Biochemist: What is the target, and where does the binder sit?

Structural biologist: It is a MarR family winged helix-turn-helix transcriptional regulator from Actinomycetes, possibly just one domain. The site is mostly helical, spanning the N-terminal helix and the helices toward the C-terminus. Every structure and binding effect here is computed, and none is measured.

Biochemist: The target sequence is: MTPEQFAQLLALYEDDGLTQQELCDRVRIDQSTMAHTLNRMQRDGLIIRTTDPGDRRRSRYTLTERARQIQDDLTEGARAVNAQALRGIDEEEVRAFMRTLGRVIANLEPGQP

The starting design, a three-helix minibinder, is our first reference: MSEEARALIESIVSKVAAKVERRAREAPSEEDFRRFLRRVLIGARDFLEGGDLSGLARIAAEP

The predicted pose of the binder on its target:
Amino acid sequence: MTPEQFAQLLALYEDDGLTQQELCDRVRIDQSTMAHTLNRMQRDGLIIRTTDPGDRRRSRYTLTERARQIQDDLTEGARAVNAQALRGIDEEEVRAFMRTLGRVIANLEPGQP
Amino acid sequence: MSEEARALIESIVSKVAAKVERRAREAPSEEDFRRFLRRVLIGARDFLEGGDLSGLARIAAEP
């Protein structure tokens, strides 16, 4: 799975049953690249393509159980990486780091005109 | 953690890091770079706080 494929999965996790155009708008990539990505994801068993009941010339894409399992695996994997990165660091120190990071992010907000 | 999950996480991180370096050299303005960097830091916070890769993955996937 590539980051591009994962970005499509994220869009469908938020709103299942999107059309190709809706996915392009959500992920902001061109139709040709999206069509290639969707065809590959369908072949890999990540999505199912069905006919749009409102417009029979369009398809809608829904997630498979395999795709949902991959999302769960990634969530668990990310938590494991976080646990390893924070090993031996006190919870209060971690909270202080996250507060400081939030202040850095706030300082990067565009100023008022 | 599965090998597939680790590989995807590493790919996302590598692509974001490369984009930070490229944008630091090539951003049209300091403001454009600050906006981009802010997106990266928010994505990193979400990942570190709760394992949410969505922000970093979207950055990695963009042209």

What happens when the binder's Asp32 goes to Glu and Gly50 to Asn?

Structural biologist: The prediction puts them about level, so the reference stays. Neither acid at 32 holds a target contact. Gly50 only grazes the target's Arg79 and Asn82, and Asn50 just Arg79, so little changes.

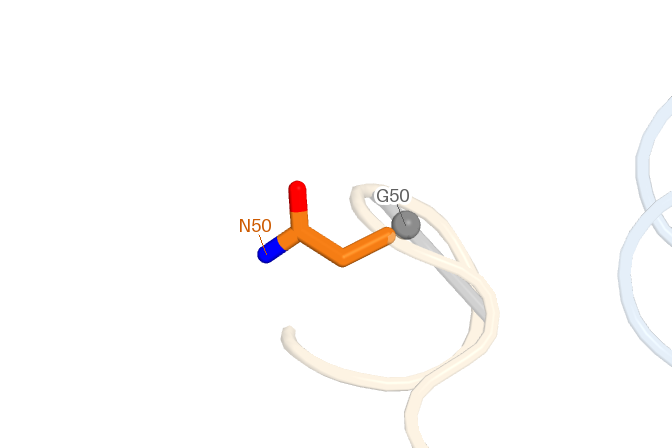
Gly50 to Asn, with the old residue gray and the new one orange; target residues, blue in the close-ups, are too distant to appear. These views use one predicted model apiece and draw its polar contacts as dashes; some don't hold up in repeat predictions, and the text doesn't count them.

Biochemist: Leu37 to Thr and Ile42 to Leu?

Structural biologist: This variant draws roughly even and is not kept. Both positions retain their target partners, Leu108 for 37 and Ile105 for 42. The binder's Arg38 loses its hydrogen bond to the backbone of Ile105, apparently at little net cost.

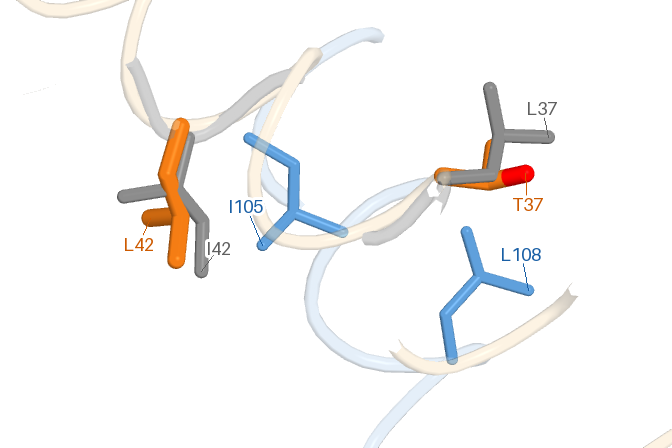
Leu37 to Thr and Ile42 to Leu, beside target Ile105 and Leu108.

Biochemist: Leu8 to Ile, Ile12 to Met and Glu49 to Asp?

Structural biologist: It is about a tie, leaving the reference unchanged. On the target, Ile8 keeps Met1, Phe6 and Leu74 but gives up Thr2 and Pro3. Met12 keeps Phe6 without Pro3, and Asp49 settles against Met98. Preserving greasy contact with Phe6 and Leu74 may be enough.

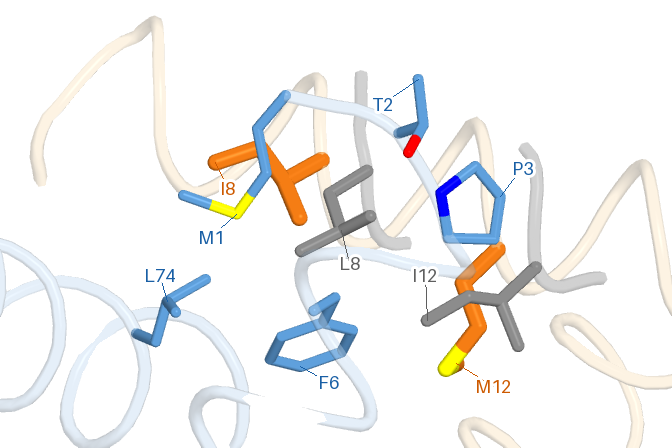
Leu8 to Ile and Ile12 to Met, with target Met1, Thr2, Pro3, Phe6 and Leu74.

Biochemist: Arg45 to Tyr, Gly50 to Asn and Gly51 to Ser?

Structural biologist: That comes out ahead in the prediction and becomes the reference. Arg45 lies on the target's Leu101 and Ile105, while Tyr45 also covers Met98; an aromatic ring plausibly suits this hydrophobic patch better than a charge. Gly51 hardly reaches the target, whereas Ser51 meets Ala78 and Arg79 and hydrogen-bonds to Asn82. Asn50 has no steady partner. Either Tyr45 or Ser51 could account for the gain.

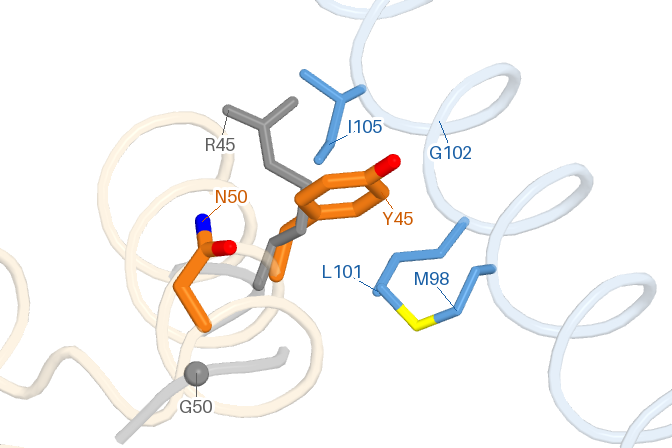
Arg45 to Tyr and Gly50 to Asn, with target Met98, Leu101 and Ile105.

Biochemist: Ala5 to Phe, Arg38 to Leu and Ala60 to Lys?

Structural biologist: The variant falls far behind in the prediction, and the reference stands. It cannot be placed reliably, so only the old contacts offer clues. Ala5 sits against the target's Asp73 and Leu74, where a ring might not fit. Arg38 hydrogen-bonds to the Ile105 backbone and forms a salt bridge with Glu109, which a leucine side chain cannot do. Ala60 merely brushes the target's Pro3.

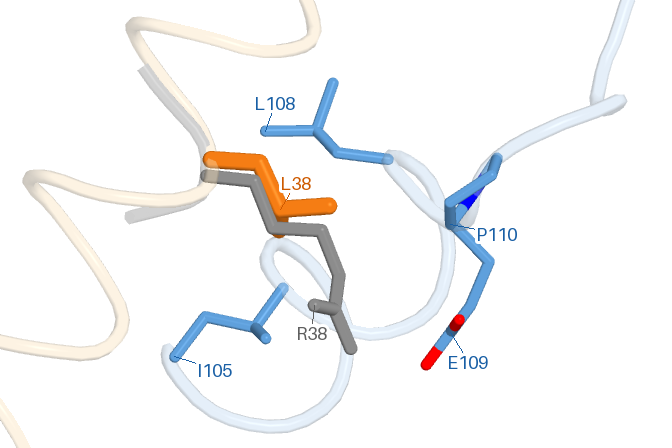
Arg38 to Leu, overlaid on the reference pose near target Ile105, Leu108 and Glu109.

Biochemist: Ser11 to Glu and Phe47 to Leu?

Structural biologist: The prediction puts this pair ahead, making it the new reference. Glu11 touches the target's Pro3, as serine does. Leu47 gives up the target's Val81 but keeps Ala78 and the backbone hydrogen bond to Asn82, while the binder's Arg58 gains target Leu10. The smaller side chain may seat more easily, though the contacts don't clearly explain the gain.

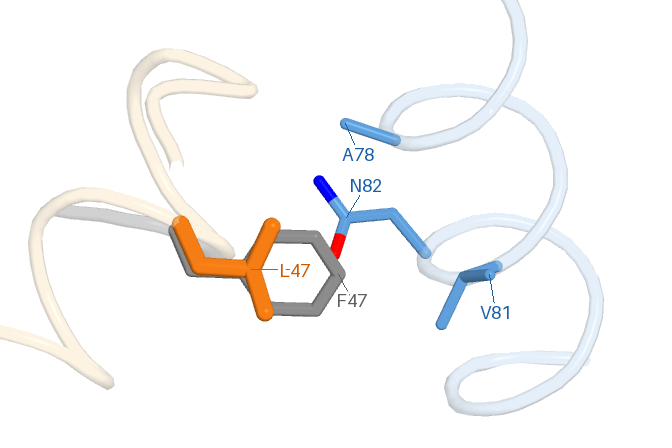
Phe47 to Leu, beside target Ala78, Val81 and Asn82.

Biochemist: Leu8 to Glu, Ile9 to Leu and Arg38 to His?

Structural biologist: These come out behind and are dropped. Leu8 nestles among the target's Met1, Thr2, Pro3, Phe6 and Leu74, but Glu8 retains only Met1, as might be expected of a charge in greasy surroundings. Leu9 trades target Leu74 for Val81. His38 keeps the hydrogen bond to Ile105 but lacks the salt bridge to Glu109. Any of these could contribute.

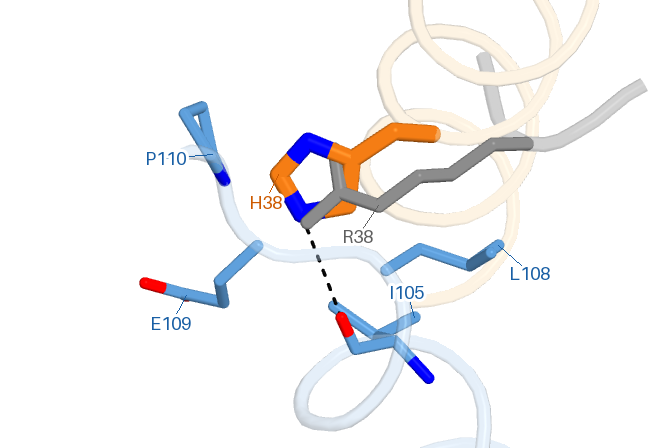
Arg38 to His, near target Ile105, Leu108 and Glu109.

Biochemist: Tyr45 back to Arg and Leu47 back to Phe?

Structural biologist: Reverting both leaves the variant behind in the prediction, so the reference holds. Arg45 loses the target's Met98. Phe47 regains target Val81 but loses the backbone hydrogen bond to Asn82. This supports Tyr45 and Leu47 as a pair without separating them.

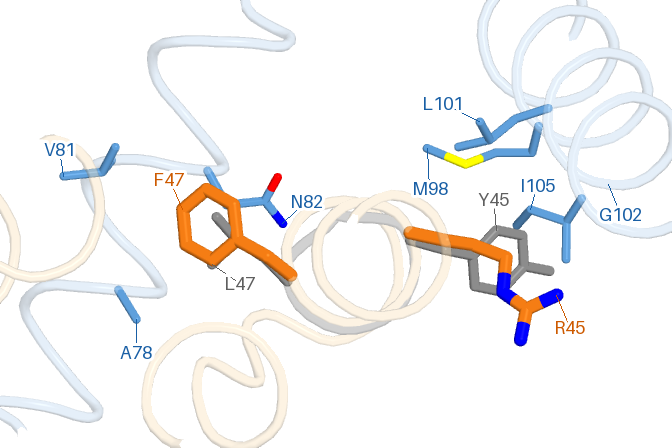
Tyr45 to Arg and Leu47 to Phe, with target Ala78, Val81, Asn82, Met98, Leu101 and Ile105.

Biochemist: Val13 to Phe and Asp32 to Ala?

Structural biologist: This variant comes out ahead and takes over as the reference. Val13 has no lasting target contact, while the larger Phe13 reaches the target's Val81, plausibly adding hydrophobic burial. Position 32 stays off the interface, though an indirect effect is possible. The binder's Glu4 gains target Ile70 and a hydrogen bond to the backbone of target Met1, while Ser51 loses its bond to Asn82.

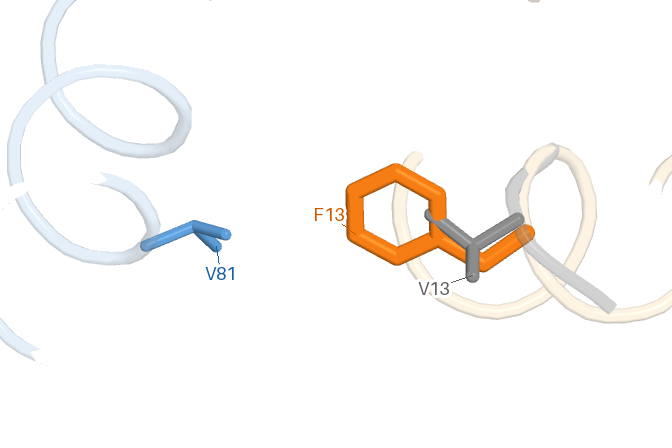
Val13 to Phe, beside target Val81.

Biochemist: Glu11 to Val and Leu41 to Pro?

Structural biologist: The prediction leaves it far behind, and we keep the reference. The binder shifts, with Val11 losing the target's Pro3 and Pro41 losing Leu101 and Ile105. Proline lacks the backbone NH that a helix needs, so it probably distorts the second helix as well as removing a hydrophobic anchor.

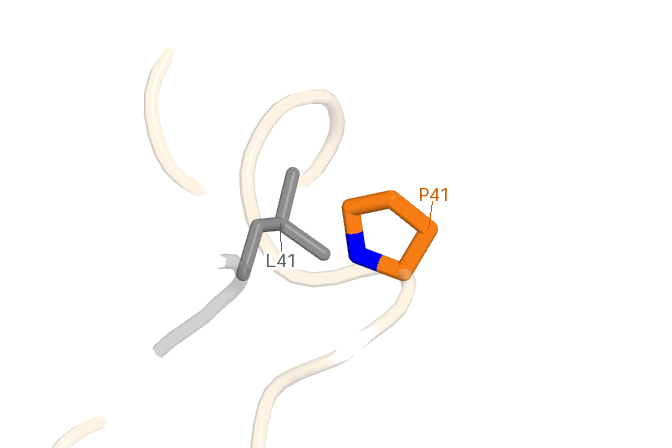
Leu41 to Pro, with the earlier binder overlaid on the new pose and no target residue near enough to show.

Biochemist: Glu11 to Tyr and Leu41 to Glu?

Structural biologist: It lands far behind in the prediction and is discarded. No trustworthy binding arrangement emerges. Glu41 would put a charge where leucine meets the target's Leu101 and Ile105, a likely penalty. Both variants at 41 also change 11, however, so I can't isolate the cause.

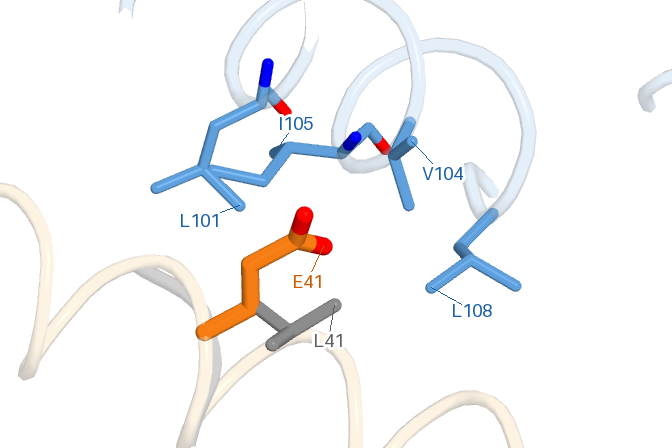
Leu41 to Glu, overlaid on the reference pose near target Leu101, Val104, Ile105 and Leu108.

Biochemist: Ile42 to Arg and Tyr45 to Val?

Structural biologist: That pair comes out behind, so the reference remains. Ile42 and Tyr45 both rest on the target's Ile105. Arg42 only skims it, and the shorter Val45 reaches just Met98 and Leu101. The binder's Leu41 also loses Leu101, suggesting poorer coverage of the whole patch.

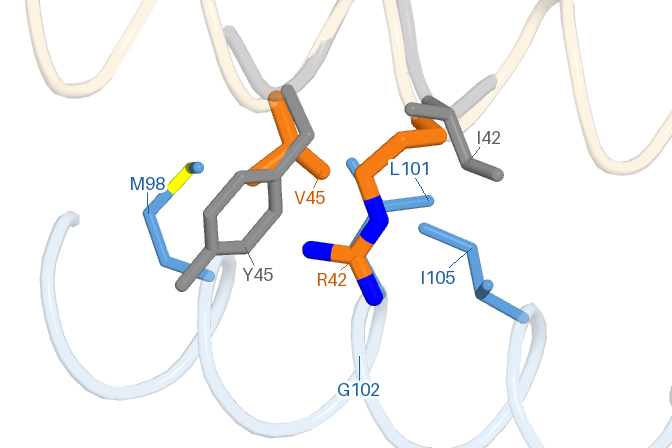
Ile42 to Arg and Tyr45 to Val, with target Met98, Leu101 and Ile105.

Biochemist: Ala32 to Asp, Leu47 to Phe and Ser51 to Gly?

Structural biologist: The prediction places these reversions behind, and none is kept. Position 32 remains out of contact, and 51 is marginal with either residue. Phe47 trades the target's Ala78 for Val81, while the binder's Phe13 loses Val81. The two rings may compete for that spot.

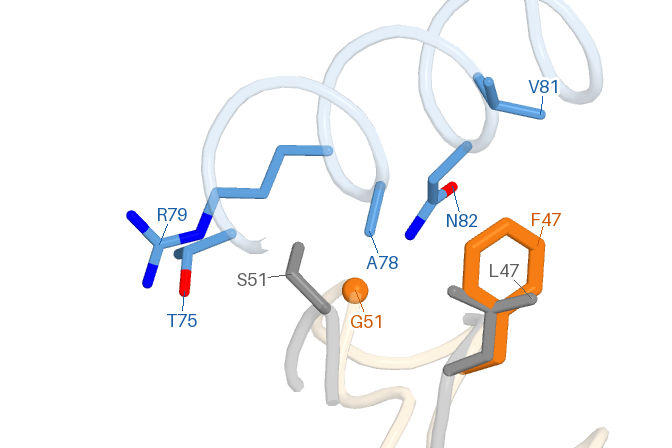
Leu47 to Phe and Ser51 to Gly, near target Ala78, Arg79, Val81 and Asn82.

Biochemist: Arg38 to Lys and Leu53 to Glu?

Structural biologist: Here the variant drops far behind in the prediction, and the reference is retained. Lys38 forms a salt bridge with the target's Glu109 but loses arginine's hydrogen bond to Ile105. Leu53 lies on target Ala78, whereas Glu53 puts a charge against target Phe6. The binder's Glu4 also loses target Met1, Arg66 and Ile70. Since an earlier variant loses the Ile105 bond and stays level, I suspect Glu53, though it is not isolated.

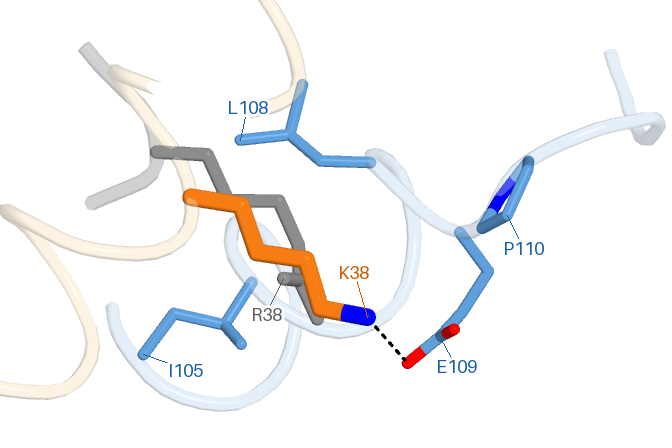
Arg38 to Lys, near target Ile105, Leu108 and Glu109.

Biochemist: Leu48 to Trp and Ala57 to Gln?

Structural biologist: They come out behind and are not adopted. Beyond leucine's contact with target Met98, Trp48 adds Phe97, Leu101 and a backbone hydrogen bond to Asn82. Gln57 keeps target Phe6 and hydrogen-bonds to Gln71. Those gains don't explain the outcome. The added bulk may disturb the fit elsewhere, as the binder's Glu4 and Leu8 lose contacts at the target's N-terminus.

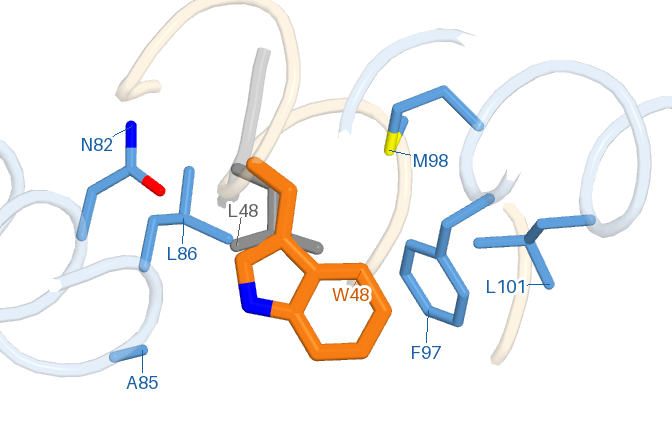
Leu48 to Trp, with target Asn82, Phe97, Met98 and Leu101.

Biochemist: Leu8 to Val, Ile42 to Glu and Leu47 to Phe?

Structural biologist: This set finishes behind in the prediction, leaving the reference in place. Val8 loses the target's Thr2 and Pro3, though so does Ile8 in a level variant. Glu42 still touches target Ile105, but brings a charge to it. Phe47 again trades target Ala78 for Val81 as the binder's Phe13 loses Val81, consistent with competition.

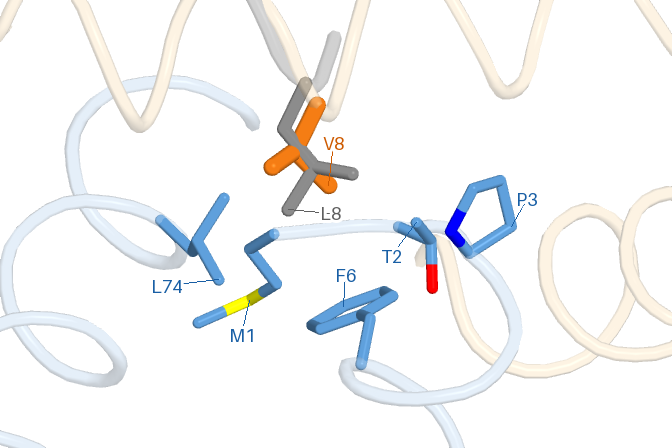
Leu8 to Val, with target Met1, Thr2, Pro3, Phe6 and Leu74.

Biochemist: Which design is best overall?

Structural biologist: The one carrying Glu11, Phe13, Ala32, Tyr45, Leu47, Asn50 and Ser51. It comes out far ahead of the start in the prediction, with a confidently modelled interface. Its sequence is: MSEEARALIEEIFSKVAAKVERRAREAPSEEAFRRFLRRVLIGAYDLLENSDLSGLARIAAEP

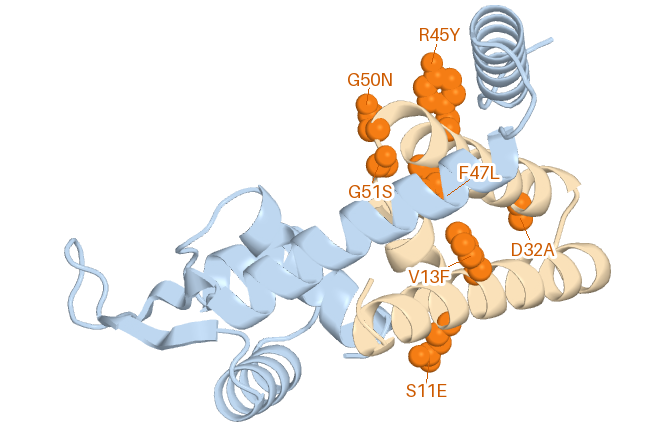
The final complex, with the target pale blue, the binder pale orange and the side chains that differ from the start as orange spheres.

Biochemist: So what does this target want from a binder?

Structural biologist: The predictions favor hydrophobic coverage with a few polar anchors, although the swaps come in groups and single assignments remain inferences. Binder Leu41, Ile42 and aromatic Tyr45 cover the target's Leu101 and Ile105, with Tyr45 and Leu48 reaching Met98. Binder position 8 suits leucine or isoleucine against target Phe6 and Leu74. Phe13 on target Val81 pairs well with the smaller Leu47, which joins Leu53 on target Ala78.

At the edges, the predictions favor keeping binder Arg38 by the target's Ile105 backbone and Glu109, and the backbone bond from 47 to target Asn82. Binder Lys15 and Arg58 retain salt bridges to target Glu4 and Glu14. The predictions argue against charges at binder positions 8, 41, 42 and 53, proline within the second helix, Phe at 47, and added bulk at 48 and 57 together, even when it makes new contacts.